Scientist: The target is prefoldin subunit 3 from Trichuris, possibly just one domain of it, and the binder is a 65-residue minibinder.

Target sequence: MGSAEEDSRFSSLPVCNLIEDIDHYITLNGEGLPKLAIQRFESTMEQYKECEERLREHRARLILRKEEIATSLKLCDLLEKAGEECRHVRMQFPLCDNVQVRASIPPTDRVVLMLGASTMVEFTFDEARQHLHKETERITSKLAELESRMDFLREQITVMELNVARIRNYVVLRSQKLEKATS

Starting binder: GKKTIKMTYPMPNGQPVEIVIDYDEDVSDEIKKAAKAAAEAFGEDLASGINLEALLQFMNAITID

Predicted starting complex, target first:
């Protein structure tokens, strides 16, 4: 599920403005039928909501990755200090209530990072931190972009909800006038 | 009683990584097998170098100090 596929779908969705003249809008865009105009808004709104959900999923993955990078930076500092002191780093992981795993990592002056295409590269601690900081900057920039796109989607959904509500009210009021005129 | 399984993974340019599993004697064989498989995967990932991604993946459930 790629962000490029989501971007393509997003760019194809119609932009909606608040309706000023309901009769005029229904005539031009609903073929004179209020129910058809409402159905068109509701269909578009569903597509916007699907796009918003995909952006939320993408945002969640990026937030998790950013948190992982923050932890990796802490690990770099901890491993570097232990290496300078020729000291083992000891870690303890509870797997469940009755099972724990301990790890003893010997002093090191390098770490390995996974790069694209399943390529593993050995870095000094300074090189690793530089790489991780650059990745954090890229993620932060993408998160800002996603927030802007999600704000736009929320605004569009709100406009469409208002338009639907106004069309429905118009239909009710017109029906009430017709009943009074024929009684 | 407590039981221990110790595994050692050589490093290219240094002392080995040691992985130890501690478990209560009454833990089921299924849980012991799963814990051993997870620890073996962790140790094998570290054997090619101190892999931050491997440490991260294993550490999601625990605080570093």
């Amino acid at each position: 599920m790629g962000s490029a596929e989501e971007d393509s779908r997003f760019s194809s969705l119609p932009v909606c403005n608040l309706i000023e003249d309901i009769d005029h809008y229904i005539t031009l865009n609903g073929e004179g039928l209020p129910k058809l105009a409402i159905q068109r808004f509701e269909s578009t709104m569903e597509q916007y909501k699907e796009c918003e959900e995909r952006l939320r999923e993408h945002r969640a993955r990026l937030i998790l990755r950013k948190e992982e990078i923050a932890t990796s930076l802490k690990l770099c500092d901890l491993l570097e200090k232990a290496g300078e002191e020729c000291r083992h780093v000891r870690m303890q992981f509870p797997l469940c209530d009755n099972v724990q795993v301990r790890a003893s990592i010997p002093p090191t002056d390098r770490v390995v990072l996974m790069l694209g295409a399943s390529t593993m590269v050995e870095f000094t601690f300074d090189e690793a931190r530089q790489h991780l900081h650059k990745e954090t900057e890229r993620i932060t920039s993408k998160l800002a972009e996603l927030e802007s796109r999600m704000d736009f989607l929320r605004e569009q959904i709100t406009v469409m909800e208002l338009n639907v509500a106004r069309i429905r009210n118009y239909v009710v009021l017109r029906s009430q006038k017709l009943e009074k005129a024929t009684s | 009683g407590k039981k221990t399984i110790k595994m050692t993974y050589p490093m290219p340019n240094g002392q080995p990584v040691e992985i130890v599993i501690d478990y209560d004697e009454d833990v089921s064989d299924e849980i012991k097998k799963a814990a051993k498989a997870a620890a073996e995967a962790f140790g094998e990932d570290l054997a090619s170098g101190i892999n931050l991604e491997a440490l991260l993946q294993f550490m999601n459930a625990i605080t570093i100090d």

Where is the site?

Colleague: It spans the target's strands and loops from Met91 to Met120, plus helical residues such as Glu68, Thr71 and Leu75. Every structure and every effect on binding here is a computed prediction, not a measurement.

Scientist: What does Leu52Tyr + Glu53Leu + Leu55Val do to the binder?

Colleague: Predicted binding is weaker. In the second helix, Leu52 nestles against target Leu75, Val111 and Leu113, and Leu55 against Ile105, while Glu53 is peripheral. The variant has no reliable pose, so poorer hydrophobic fit is only an inference.

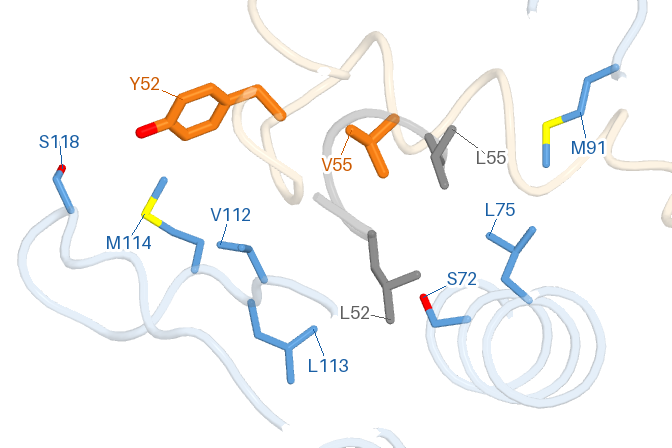
Leu52Tyr and Leu55Val, overlaid on the parent's pose near target Leu75, Met91 and Leu113, with old side chains gray, new ones orange and target residues blue. These views use one predicted model apiece and draw its polar contacts as dashes; only those that persist from model to model count as bonds in the text.

Scientist: And Ile21Ala + Ala35Pro + Leu52Arg?

Colleague: It is predicted to bind far worse, and its placement is uncertain. Ile21, on the second strand, and Ala35, in the first helix, only graze the target. Proline may disrupt that helix, and arginine would bring charge into Leu52's nonpolar pocket.

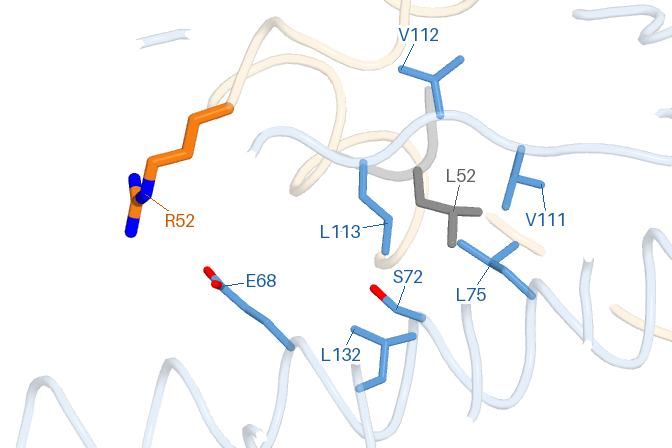
Leu52Arg, overlaid on the parent's pose near target Leu75, Val111 and Leu113.

Scientist: How about Gln15Phe + Glu18Asn + Val27Met?

Colleague: These replacements are predicted to destabilize the complex. Position 15 trades a hydrogen bond to target His88 for contact with Pro106, while strand position 18 and loop position 27 keep their partners. Binder Tyr23 and Phe58 lose packing as other residues gain some, leaving no clear cause.

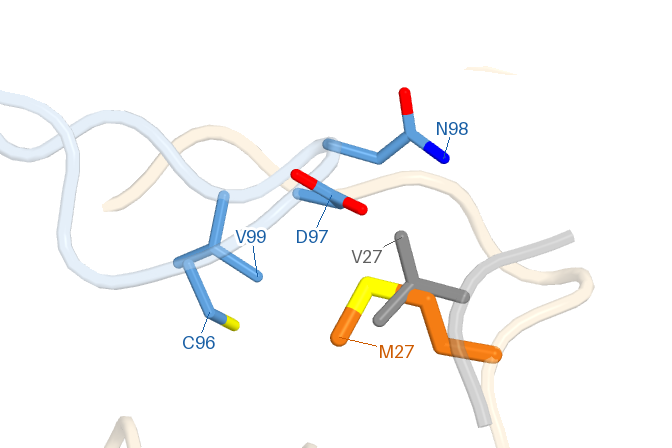
Val27Met beside target Asn98 and Val99.

Scientist: Ala35Tyr + Glu53Gln?

Colleague: Predicted binding is much weaker, with no dependable pose. Ala35 lies near target Leu95 and Val99, where tyrosine may be too bulky, but Glu53 also loses its charge near target Arg65.

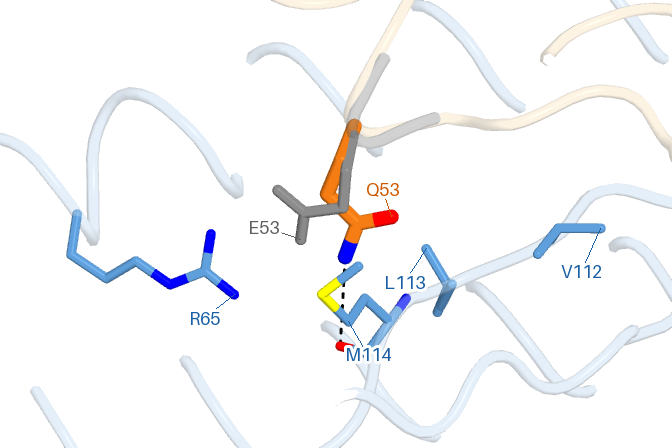
Glu53Gln near target Arg65 and Met114.

Scientist: What about Ile21Asp + Asp24Glu + Ile62Arg?

Colleague: This variant is predicted to bind far worse and cannot be placed with confidence. In the parent sequence, Asp24 pairs its backbone with target Asn98, and Ile62 rests on Phe93 and Pro94. Charging two hydrophobic positions may upset the fold or the interface.

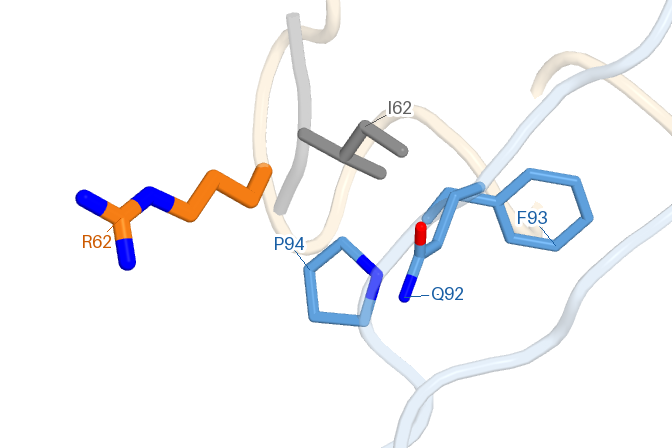
Ile62Arg beside target Gln92, Phe93 and Pro94.

Scientist: And Pro16Phe?

Colleague: Predicted binding is stronger, making this the parent sequence. Either residue only brushes target Ser104 and Pro106. Binder Met11 takes over from Val17 against Pro106, and Gln15 loses its hydrogen bond. The contacts don't explain the gain, though removing proline may favor the strand.

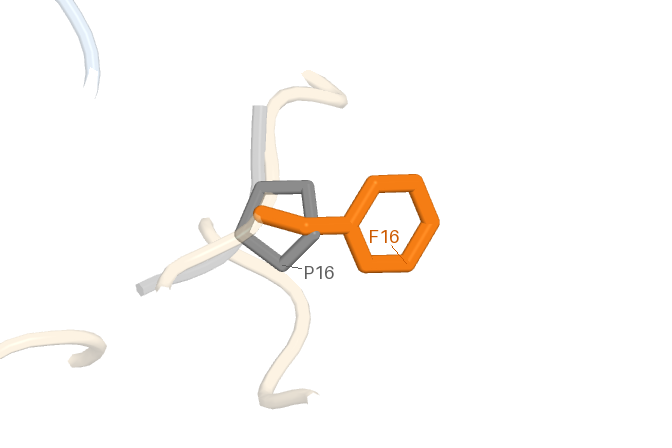
Pro16Phe, with no target residue near enough to draw.

Scientist: What happens with Ile62Gly?

Colleague: Predicted binding is about the same, so the parent sequence stays. Near the second helix's end, Ile62 now makes little target contact, as does glycine. The binder's tail gains backbone hydrogen bonds to target Arg90 and Gln92 without evident benefit.

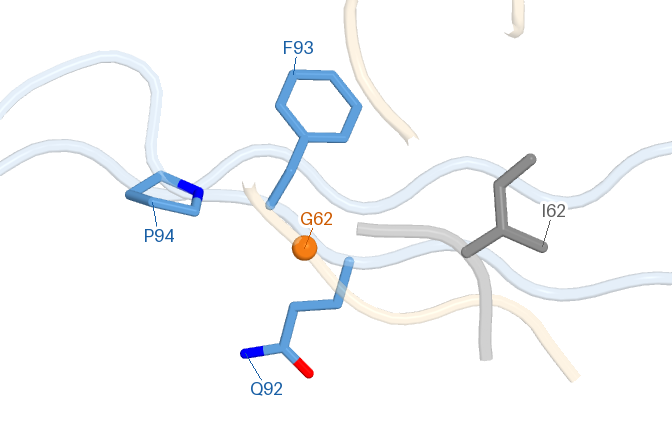
Ile62Gly near target Gln92, Phe93 and Pro94, with the old binder overlaid on the new pose.

Scientist: Val20Gln?

Colleague: It is predicted to bind about equally well and isn't kept. Glutamine preserves the strand's backbone pairing and packing with target Arg102 and adds a hydrogen bond, which perhaps merely replaces one to water.

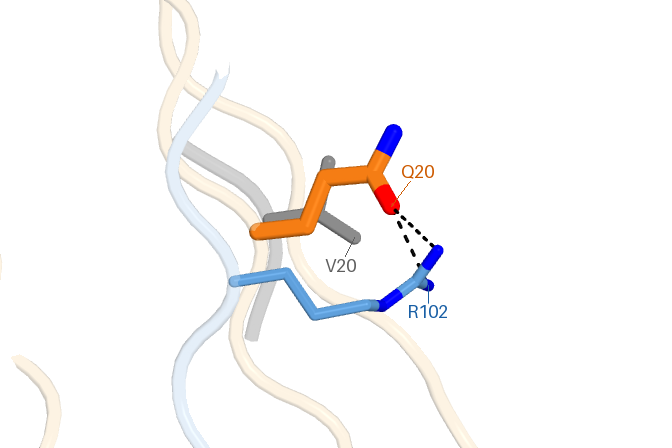
Val20Gln beside target Arg102.

Scientist: How does Phe42Tyr + Leu46Ala + Glu53Lys fare?

Colleague: It is predicted to destabilize the complex greatly. In the first helix, position 42 leaves target Phe93 and position 46 leaves Ile105. Position 53 loses Met114, and lysine may be repelled by target Arg65. Any of these could contribute.

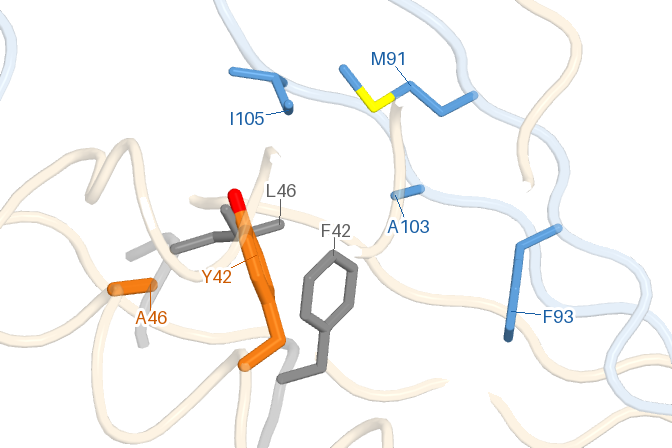
Phe42Tyr and Leu46Ala near target Phe93 and Ile105.

Scientist: And Ile19Trp + Ile50Val?

Colleague: Predicted binding is far weaker. Loop position 50 keeps its contacts. Strand position 19, previously against target Ala103, now also reaches Phe93 and Val101, while binder Phe42 loses Phe93. Tryptophan may crowd it out, though valine's share is unknown.

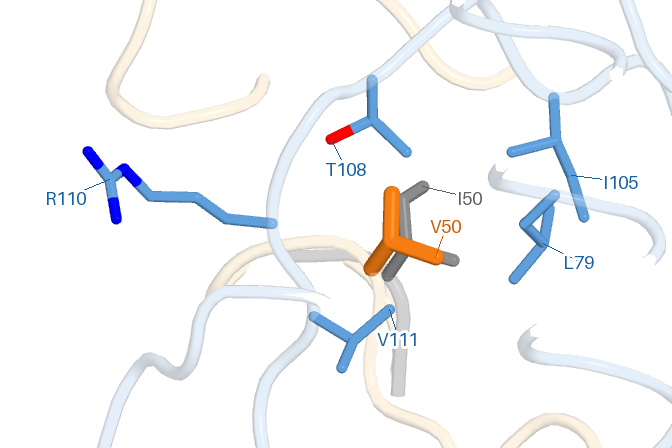
Ile50Val near target Ile105 and Thr108.

Scientist: What of Val20Asp + Leu55Phe?

Colleague: The pair is predicted to stabilize the complex and is carried forward. Aspartate adds a salt bridge to target Arg102, although binder Lys6 now sits near that like charge. Phenylalanine meets the same Leu75, Met91 and Ile105 as leucine, perhaps filling the space better. Either could be responsible.

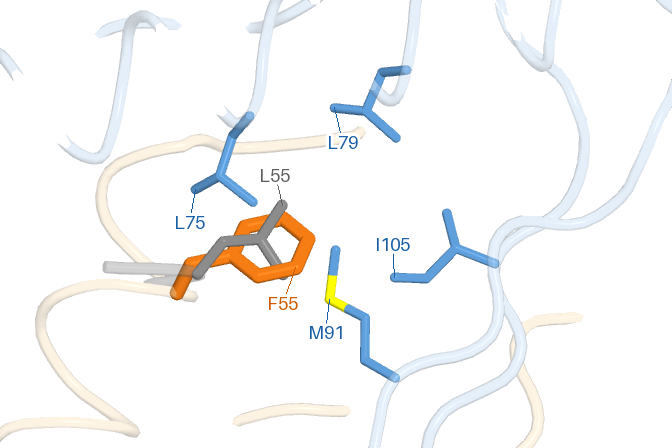
Leu55Phe among target Leu75, Met91 and Ile105.

Scientist: Met11Ile + Phe55Ser + Leu56His?

Colleague: That variant is predicted to bind much worse. Position 11, on the first strand, keeps target Pro106, and histidine adds hydrogen bonds to Glu68 and Ser72. Serine, however, gives up nearly all of Phe55's packing, and polar gains probably can't offset an emptied hydrophobic pocket.

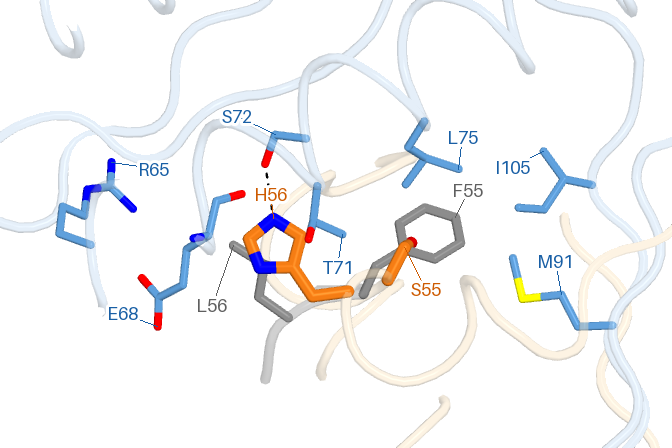
Leu56His and Phe55Ser near target Glu68, Ser72, Leu75 and Met91.

Scientist: And Asp24Asn?

Colleague: Predicted binding is essentially unchanged, and Asp24 stays. Asparagine keeps the backbone pairing with target Asn98 and adds a hydrogen bond to it. The charge seems dispensable here.

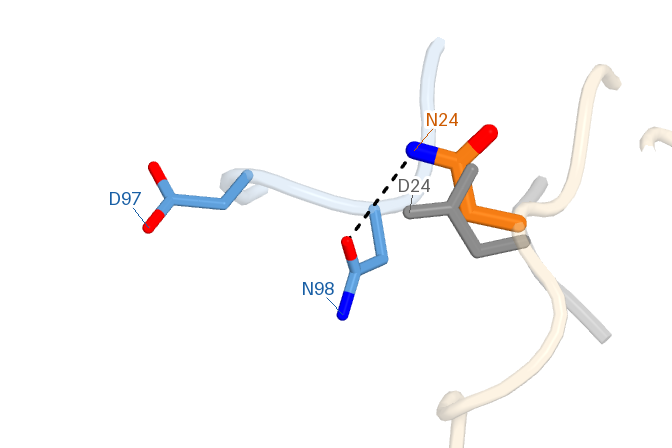
Asp24Asn beside target Asp97 and Asn98.

Scientist: How about Ile21Val + Asn51Ser + Glu53Asp?

Colleague: It is predicted to bind better and becomes the parent sequence. Position 21 remains marginal, and loop position 51 draws back from target Val112 and Met120. Position 53 swaps its present salt bridge with Arg65 for a hydrogen bond to Met114's backbone. That may anchor the helix, but no replacement is isolated.

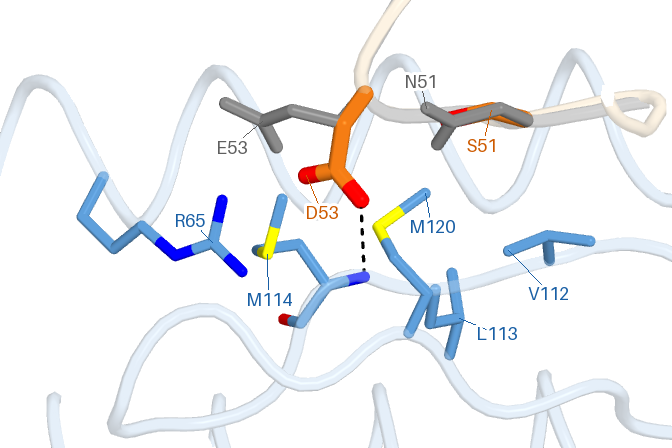
Glu53Asp and Asn51Ser near target Arg65, Met114 and Met120.

Scientist: Ala61Glu?

Colleague: Predicted binding is weaker. Alanine has no lasting target contact, whereas glutamate reaches from the second helix to target Pro94, which offers no countercharge. Elsewhere, binder Asp22 loses side-chain contact with Gln100 and Ala39 leaves Val101, suggesting a shift that outweighs new contacts at the tail.

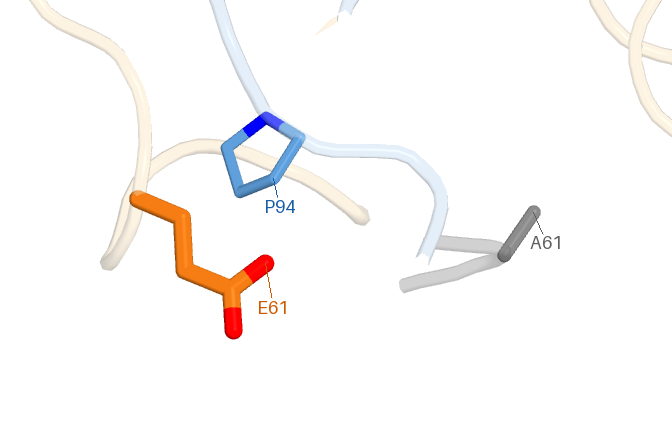
Ala61Glu beside target Pro94, with the old binder overlaid on the new pose.

Scientist: What does Phe58Asn + Asn60Gly do?

Colleague: It is predicted to destabilize the complex. Phe58 spans target Phe93 and Val101, but the smaller, polar asparagine keeps only Phe93. Position 60 hardly meets the target either way, though glycine could loosen the helix.

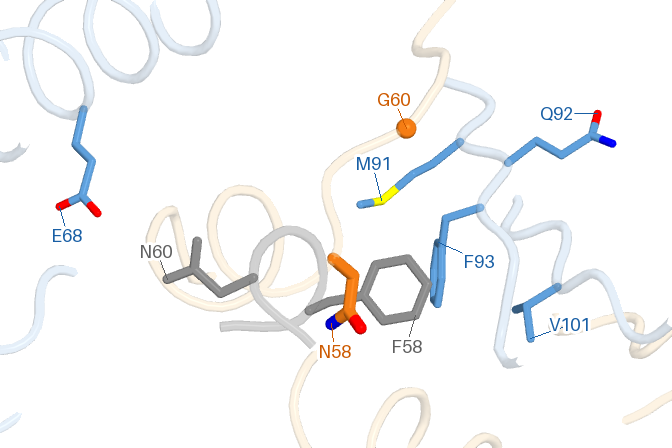
Phe58Asn and Asn60Gly near target Gln92, Phe93 and Val101.

Scientist: And Val17Ile + Phe58Asn?

Colleague: This one is predicted to bind worse. Isoleucine gains packing from the strand onto target Ile105 and Pro106, but position 58 again loses Val101. Phe58Asn is the likely shared cause, although it never appears alone.

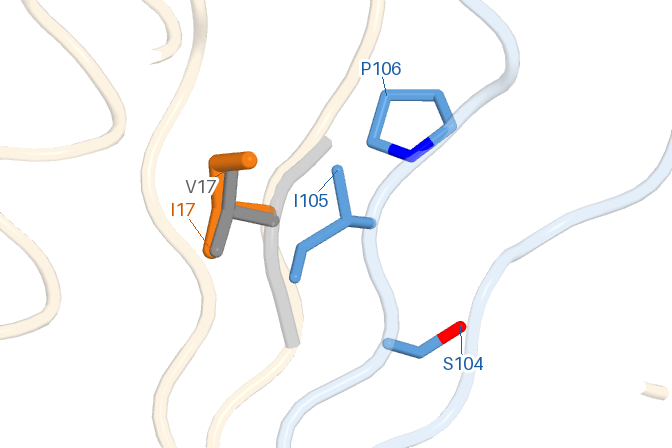
Val17Ile beside target Ser104, Ile105 and Pro106.

Scientist: Which design comes out best?

Colleague: The one carrying Pro16Phe + Val20Asp + Ile21Val + Asn51Ser + Glu53Asp + Leu55Phe. It is predicted to bind far better than the start, with a confidently modelled interface.

Final binder: GKKTIKMTYPMPNGQFVEIDVDYDEDVSDEIKKAAKAAAEAFGEDLASGISLDAFLQFMNAITID

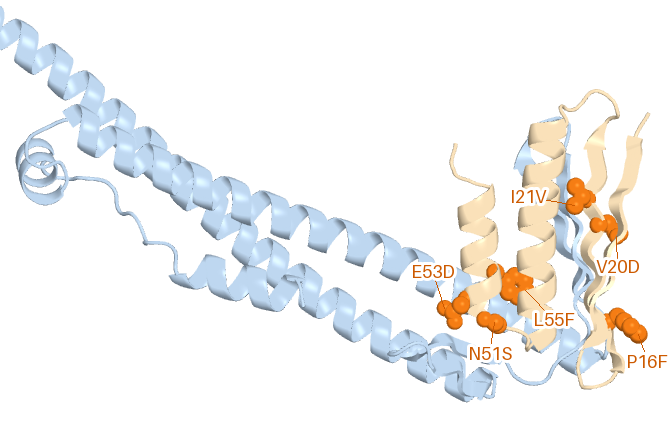
The final complex, with the target pale blue, the binder pale orange and side chains differing from the start as orange spheres.

Scientist: So what does this target want?

Colleague: The predictions favor a strand whose backbone pairs through binder positions 18, 20, 22 and 24 with target Ser104, Arg102, Gln100 and Asn98, with aspartates at 20 and 22 facing Arg102. Binder Ile50 and Leu52 add backbone bonds to Val112, and the short, acidic Asp53 reaches Met114's backbone.

They also favor hydrophobic side chains that fit: binder Leu52 and Phe55 around target Leu75, Phe42 and Phe58 against Phe93, and Ile19 on Ala103. Extra side-chain hydrogen bonds at 20 or 24 bring no predicted gain. Avoid glutamate at 61 and, judging from combined replacements, charge at 52, small polar residues at 55 or 58, and extra bulk at 19 or 35.